# Designing a nanobody against an XRE family transcriptional regulator

The target is an XRE family transcriptional regulator from Bacillota.

Target sequence: MLRLRQERQQRGLTQVKLSGMTGIASTDISAIENGWKRPYPGWKKRIAKALGVYGPKADQLFEEIR

Starting nanobody, numbered sequentially rather than by an antibody scheme: QVQLVESGGGLVQAGGSLRLSCGASGTSGFIYLMGWYRQASGKQRELVASIFHVGYTNYADSVKGRFTISRDNAKNTVYLQMNSLKPEDTAVYYCKADLARGDDEYDYWGQGTQVTVSS

Computed backbone of the complex, before any changes:
């Protein structure tokens, strides 16, 4: 699981809401969170902005949590 | 070529109101996020308010309850209603648009509009 799922849930956002905010399909958001799909650089930026996360913490969103 | 045009700035007495507008033209993608930033003399540019295409908003703590951001998606236009203005709100206000095109993301900035609040 990526840190993205935890950070999204802590903000009370569903995958569908994040999809609407970013223009990324909710199925792709699910695949990214489960580690099945590597997000494009532009998707990473849009997701980070939707969560209000900037700088080094934005990169950490796409790291797996053990 | 995306172009952002701000309007509505000016000089106002403390306690007054101003309404800023910013229209985006020349877009060939999805403007998923628009917002207002401000930069006071000698300070870093800071977020004032932002609004997503789907209507989700964010505000700086210093403006909550006084400023309201809104957008007209059909016109690609964002508005900032600024009420109960204080001298510390004096700054150049910049419009920003974040555009999604395919798998990419692009940021565009306006030239800025001066807001001056006199005591």
């Amino acid at each position: 699981m990526l840190r993205l799922r935890q950070e999204r849930q802590q903000r009370g956002l569903t995958q569908v809401k994040l999809s609407g905010m970013t223009g990324i399909a909710s199925t792709d958001i699910s695949a990214i969170e489960n580690g099945w799909k590597r997000p494009y650089p532009g998707w990473k930026k849009r997701i980070a902005k939707a969560l209000g996360v900037y700088g080094p913490k934005a990169d950490q969103l796409f790291e797996e949590i053990r | 070529q995306v172009q952002l045009v701000e309007s509505g700035g000016g000089l106002v007495q403390a306690g007054g109101s101003l309404r800023l507008s910013c229209g985006a033209s020349g877009t060939s993608g999805f403007i998923y996020l628009m917002g207002w930033y401000r930069q006071a003399s000698g300070k870093q540019r800071e977020l004032v308010a932002s609004i997503f295409h789907v209507g989700y908003t964010n505000y700086a703590d210093s403006v909550k309850g006084r400023f309201t951001i809104s957008r007209d998606n059909a016109k690609n236009t964002v508005y900032l209603q600024m009420n109960s203005l204080k001298p510390e709100d004096t700054a150049v206000y910049y419009c920003k648009a974040d555009l999604a095109r395919g798998d990419d993301e692009y940021d565009y900035w306006g030239q800025g509009t001066q807001v001056t609040v006199s005591s």

All structures and binding changes described here are computational predictions, not experimental observations.

## Y56G

Problem: What happens when Y56G removes an aromatic side chain from the binder's CDR2?

Solution: The candidate is less likely to bind, by the model. Y56 rests against target K17 and M21, whereas glycine holds no lasting contact, so the ring probably supplies useful nonpolar packing. Hydrogen bonds also shift in CDR3. The starting design remains the reference, the best so far.

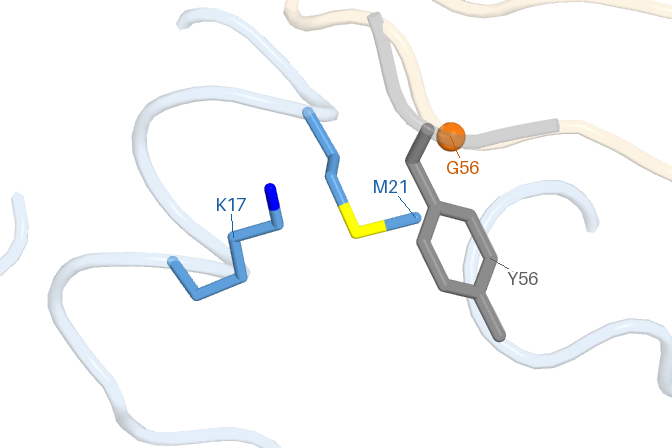
Y56G beside target K17 and M21, with the old side chain gray, the new one orange and target residues blue. Here and below, any dashes link polar atoms that lie close in one sampled model; the discussion ignores those that don't recur across predictions.

## E105D

Problem: Does it matter if E105D shortens an acidic side chain in CDR3?

Solution: The replacement is predicted to boost binding. Like glutamate, aspartate touches target G42, K45 and R46 and forms a salt bridge with K49. New hydrogen bonds join binder Y32 to target K49 and the binder's D104 backbone to target R46, suggesting that the shorter acid lets the loops settle better. This candidate becomes the reference.

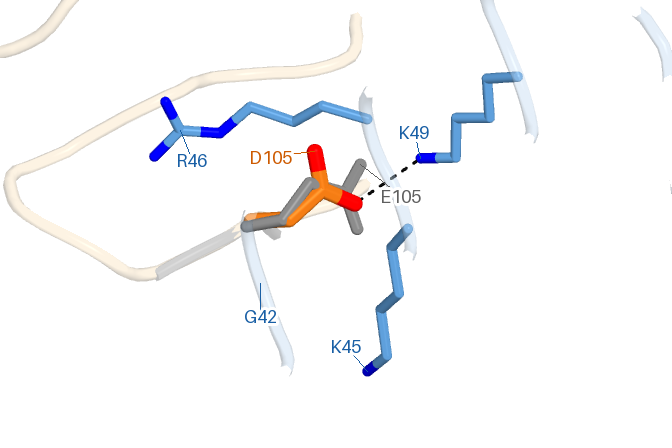
E105D with target G42, K45, R46 and K49.

## V54Y

Problem: How does V54Y, a larger side chain in CDR2, fare?

Solution: It is inferior by the score. Valine fits against target G20 and M21, but tyrosine reaches only G20. The compact, branched side chain seems better shaped to meet the methionine, and V54 stays.

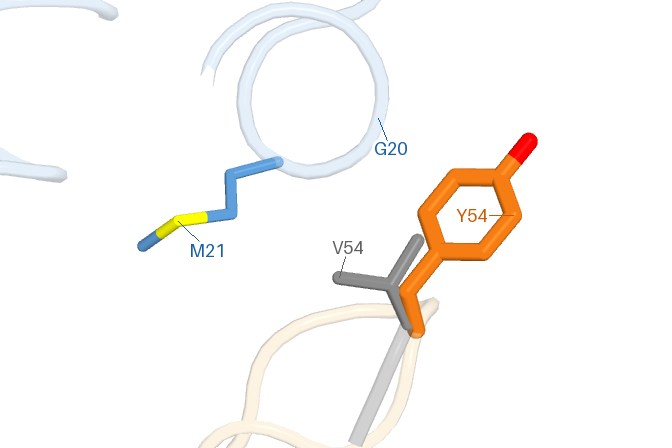
V54Y with target G20 and M21.

## D103L and D105S

Problem: What follows when D103L and D105S remove two negative charges from CDR3?

Solution: The pair is expected to reduce affinity sharply and is dropped. L103 keeps the contact with target Y40 and adds W43. S105 retains only target R46, losing G42, K45 and the K49 salt bridge. That loss is a plausible cause, although neither replacement is tested alone.

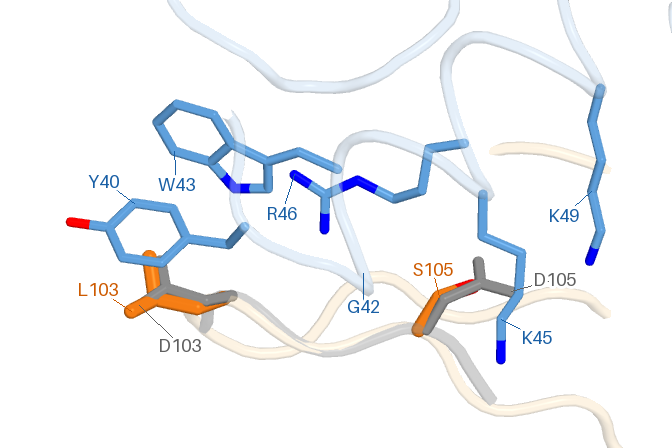
D103L and D105S with target Y40, G42, W43, K45, R46 and K49.

## F30S and A100W

Problem: F30S takes an aromatic group out of CDR1 while A100W puts one into CDR3. What is the net effect?

Solution: Predicted binding diminishes, so the reference stands. S30 gives up the contact with target G23, while W100 reaches T22 and G23 as well as R46. Binder H53 gains target M21, but binder D104 and D107 lose their links to target R46 and K49, respectively. The added packing may not repay those losses.

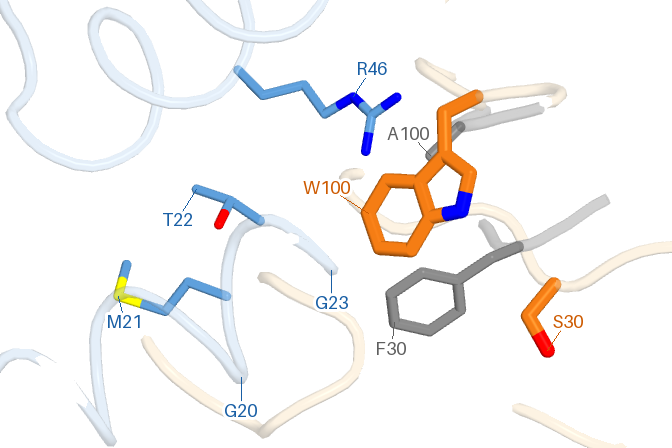
F30S and A100W with target G20, M21, T22, G23 and R46.

## V54G and Y56F

Problem: How does CDR2 respond to V54G together with Y56F?

Solution: The model rates this candidate much less likely to bind, and it is set aside. F56 preserves packing with target K17 and M21 and adds L13, but G54 lets go of G20 and M21. Losing valine's nonpolar surface is the likelier explanation, though the missing tyrosine hydroxyl could also matter.

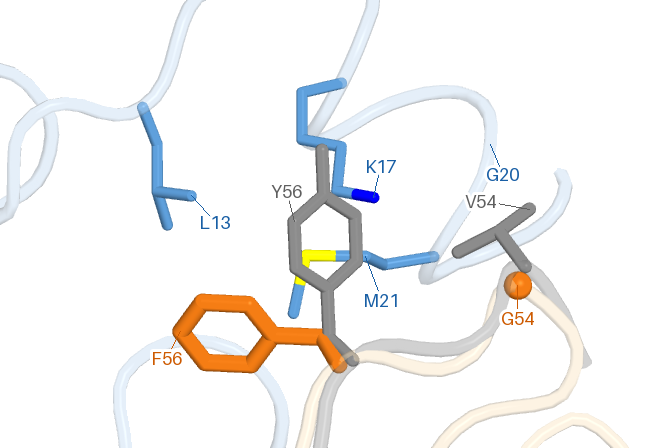
V54G and Y56F with target L13, K17, G20 and M21.

## Y32W

Problem: What does exchanging one aromatic residue for another, Y32W, do in CDR1?

Solution: The result is far inferior by the score. Y32 lies against target R46 and hydrogen-bonds to K49. With tryptophan, the model cannot place the binder reliably, so the new contacts are unknown. The bulkier indole, which lacks a hydroxyl, may not fit here. Y32 is retained.

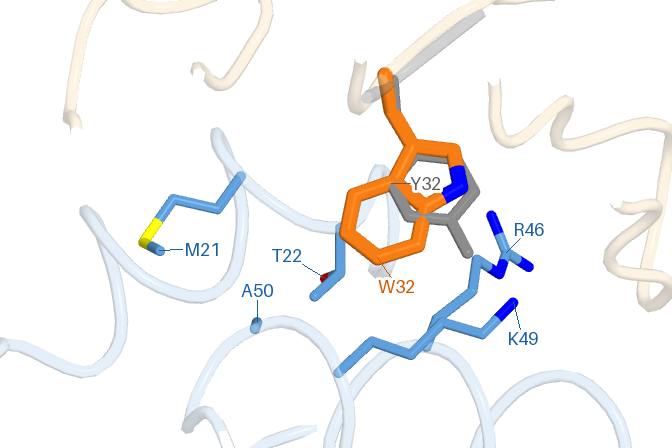
Y32W with target M21, T22, R46, K49 and A50.

## F30L

Problem: What if F30L makes a CDR1 side chain aliphatic?

Solution: Expected affinity is about the same. Leucine loses phenylalanine's contact with target G23, and binder L33 slips off target K49. Apparently neither contact is essential in this setting. The reference keeps F30.

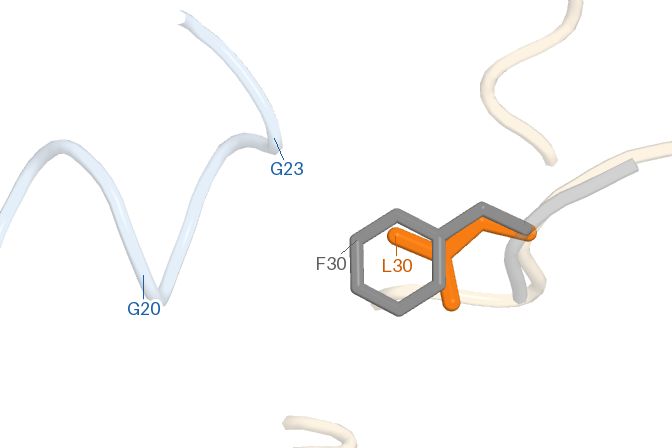
F30L with target G20 and G23.

## L33E and D107E

Problem: How do two glutamates, L33E in CDR1 and D107E in CDR3, affect the design?

Solution: They are predicted to diminish binding greatly, and the pair is rejected. In the reference, L33 packs against target K49 while D107 pairs with its charge. The candidate has no dependable modelled arrangement. Lysine has a hydrocarbon stem as well as a charged tip, so another acid may remove useful packing and crowd the negative charges already there.

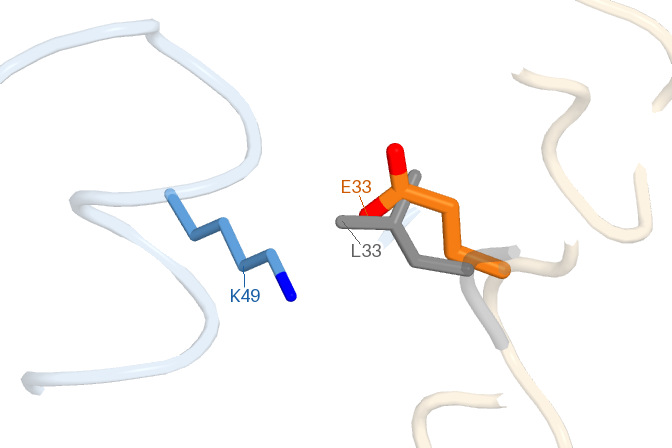
L33E with target K49.

## D103H

Problem: What comes of D103H, which trades an acid for an imidazole ring in CDR3?

Solution: This replacement is expected to enhance affinity. In the reference, D103 touches only target Y40, whereas histidine meets both Y40 and W43. A flat, polar ring plausibly suits these aromatic neighbours. Although binder Y56 loses target K17, the candidate becomes the reference, carrying E105D and D103H.

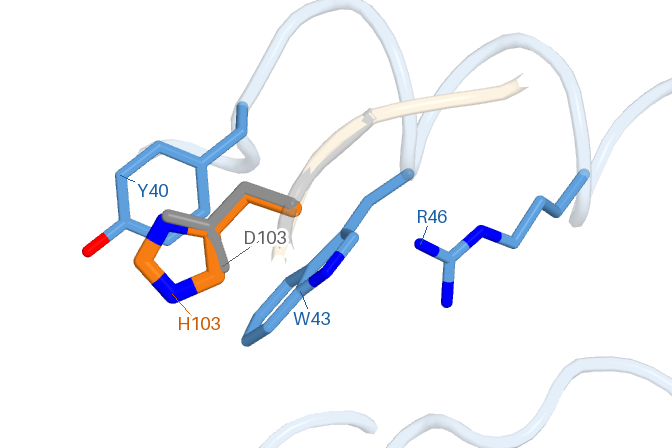
D103H with target Y40, W43 and R46.

## D107E

Problem: What does D107E, a longer acid in CDR3, do alone?

Solution: By the score, it is level with the reference, which stays. Either acid forms a salt bridge with target K49, so length seems unimportant here. This points to L33E as the likely trouble in the earlier pair, although the reference has since changed.

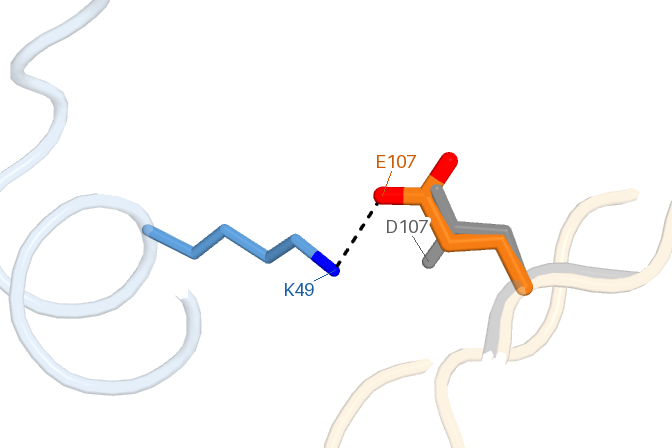
D107E with target K49.

## G102L

Problem: Does adding a side chain to CDR3 through G102L make a difference?

Solution: Predicted binding is essentially unchanged. Both residues hydrogen-bond to target R46 through their backbone, and the leucine side chain finds no partner, which probably explains the tolerance. G102 remains.

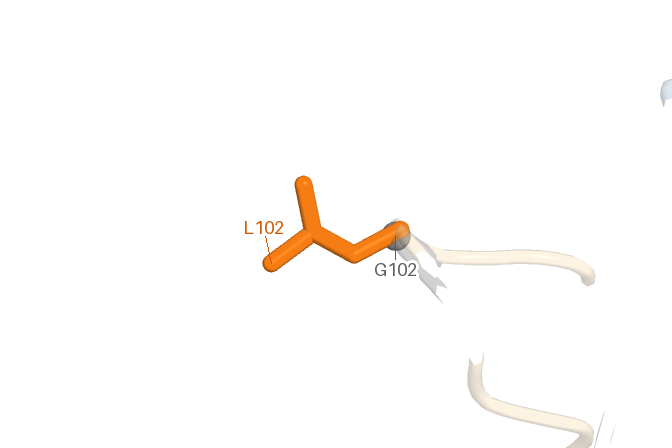
G102L, with no target residue near enough to be drawn.

## V54G and H103D

Problem: What results from combining V54G in CDR2 with H103D in CDR3?

Solution: A large drop in affinity is expected, and neither is kept. G54 again loses target G20 and M21. D103 still touches target Y40 and W43 and even hydrogen-bonds to W43, so its contacts show no obvious penalty. Yet aspartate was inferior to histidine before, and both replacements may contribute.

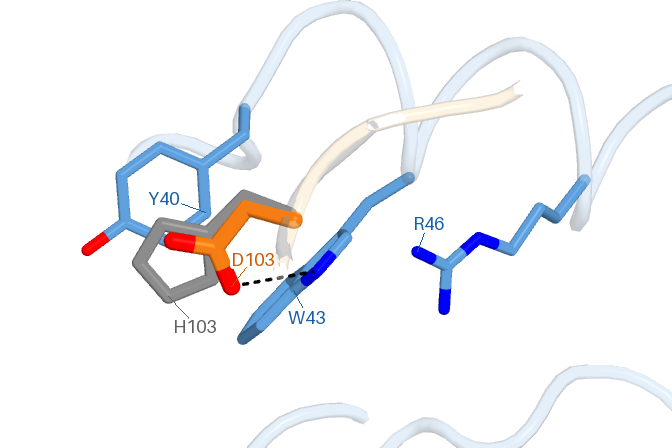
H103D with target Y40, W43 and R46.

## Y32S and A100Y

Problem: What happens if Y32S and A100Y move a tyrosine from CDR1 to CDR3?

Solution: Binding becomes far less likely, by the model, and the reference holds. S32 trades packing against target R46 for a hydrogen bond to the M21 backbone, while Y100 touches target T22 as well as R46. Binder D105 gains a salt bridge to target R46 but leaves G42 and K45, and contacts shift at binder F30 and V54 too. The interface seems to rearrange, and neither replacement can be blamed alone.

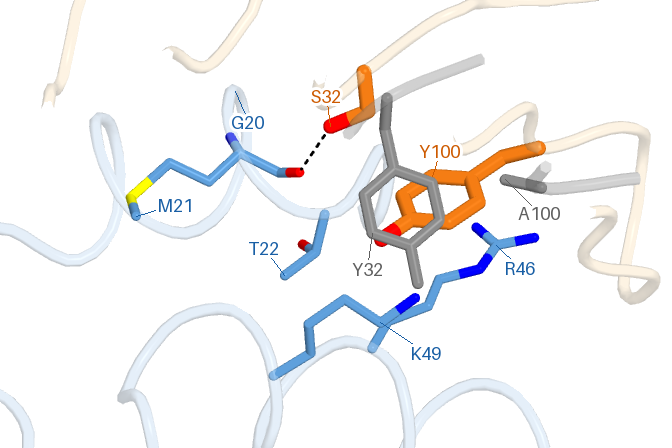
Y32S and A100Y with target G20, M21, T22, R46 and K49.

## N58Y and D107E

Problem: How does N58Y in CDR2 fare alongside D107E in CDR3?

Solution: The candidate is superior by the score and becomes the reference, with both replacements. N58 has no stable partner, but Y58 lies against target A50 and G52 and hydrogen-bonds to the backbone of A50, L51 and G52. E107 preserves the bridge to target K49. Since D107E alone was neutral, the gain probably comes from tyrosine's longer reach, ring and hydroxyl.

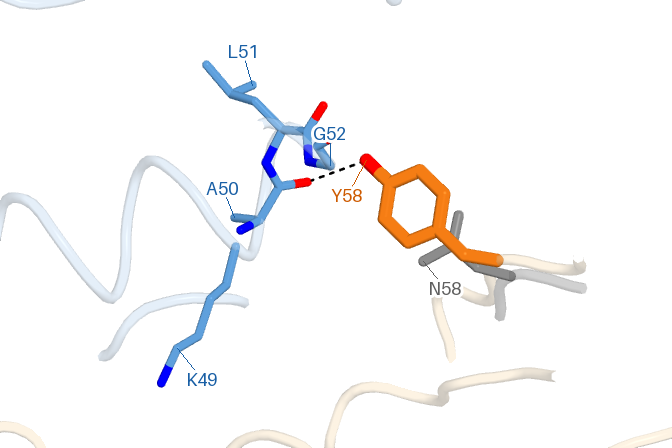
N58Y with target K49, A50, L51 and G52.

## A100Y and D105Y

Problem: What do two tyrosines in CDR3, A100Y and D105Y, bring?

Solution: They are predicted to weaken binding severely and are discarded. In the reference, A100 touches target R46, and D105 sits against G42, K45 and R46 while pairing with K49. No trustworthy placement emerges for the candidate, so crowding and loss of the salt bridge are only possible explanations.

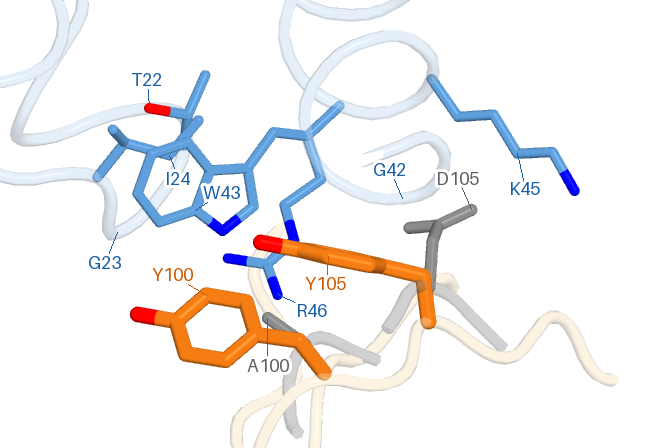
A100Y and D105Y laid onto the reference's pose, with target T22, G23, I24, G42, W43, K45 and R46.

## The resulting design

The best design carries N58Y, D103H, E105D and D107E. By the model, it is far more likely to bind than the starting nanobody, and its interface is predicted with confidence.

Final sequence: QVQLVESGGGLVQAGGSLRLSCGASGTSGFIYLMGWYRQASGKQRELVASIFHVGYTYYADSVKGRFTISRDNAKNTVYLQMNSLKPEDTAVYYCKADLARGHDDYEYWGQGTQVTVSS

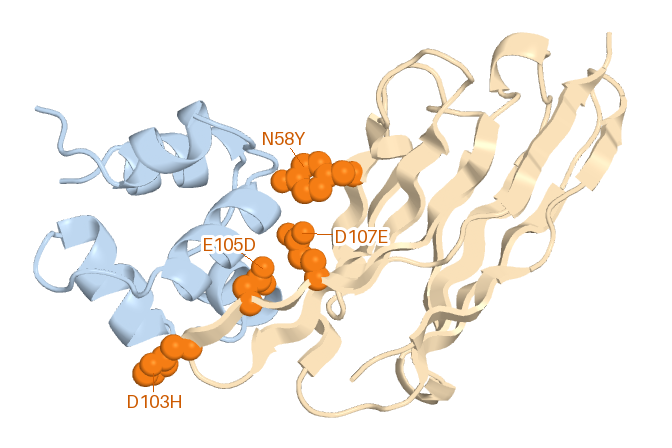
The whole final complex, with the target pale blue, the binder pale orange and side chains that differ from the start as orange spheres.

## What this target wants from a binder

Around target R46 and K49, the predictions favor acids combined with close packing. On the binder, that means a short aspartate at 105, either acid at 107, tyrosine at 32 and probably leucine at 33. Binder D98 also pairs with target K49, but is never varied.

Near target G20 and M21, they favor a compact valine at binder position 54 and a ring at 56. Binder H103 suits target Y40 and W43, while binder Y58 reaches the target backbone from A50 to G52. Binder positions 30 and 102 accept leucine without benefit.

The predictions discourage glycine at binder position 56, tyrosine at 54 and tryptophan at 32. On evidence from paired replacements only, they also discourage glycine at 54, serine at 32, glutamate at 33, large rings at 100 and loss of the acid at 105.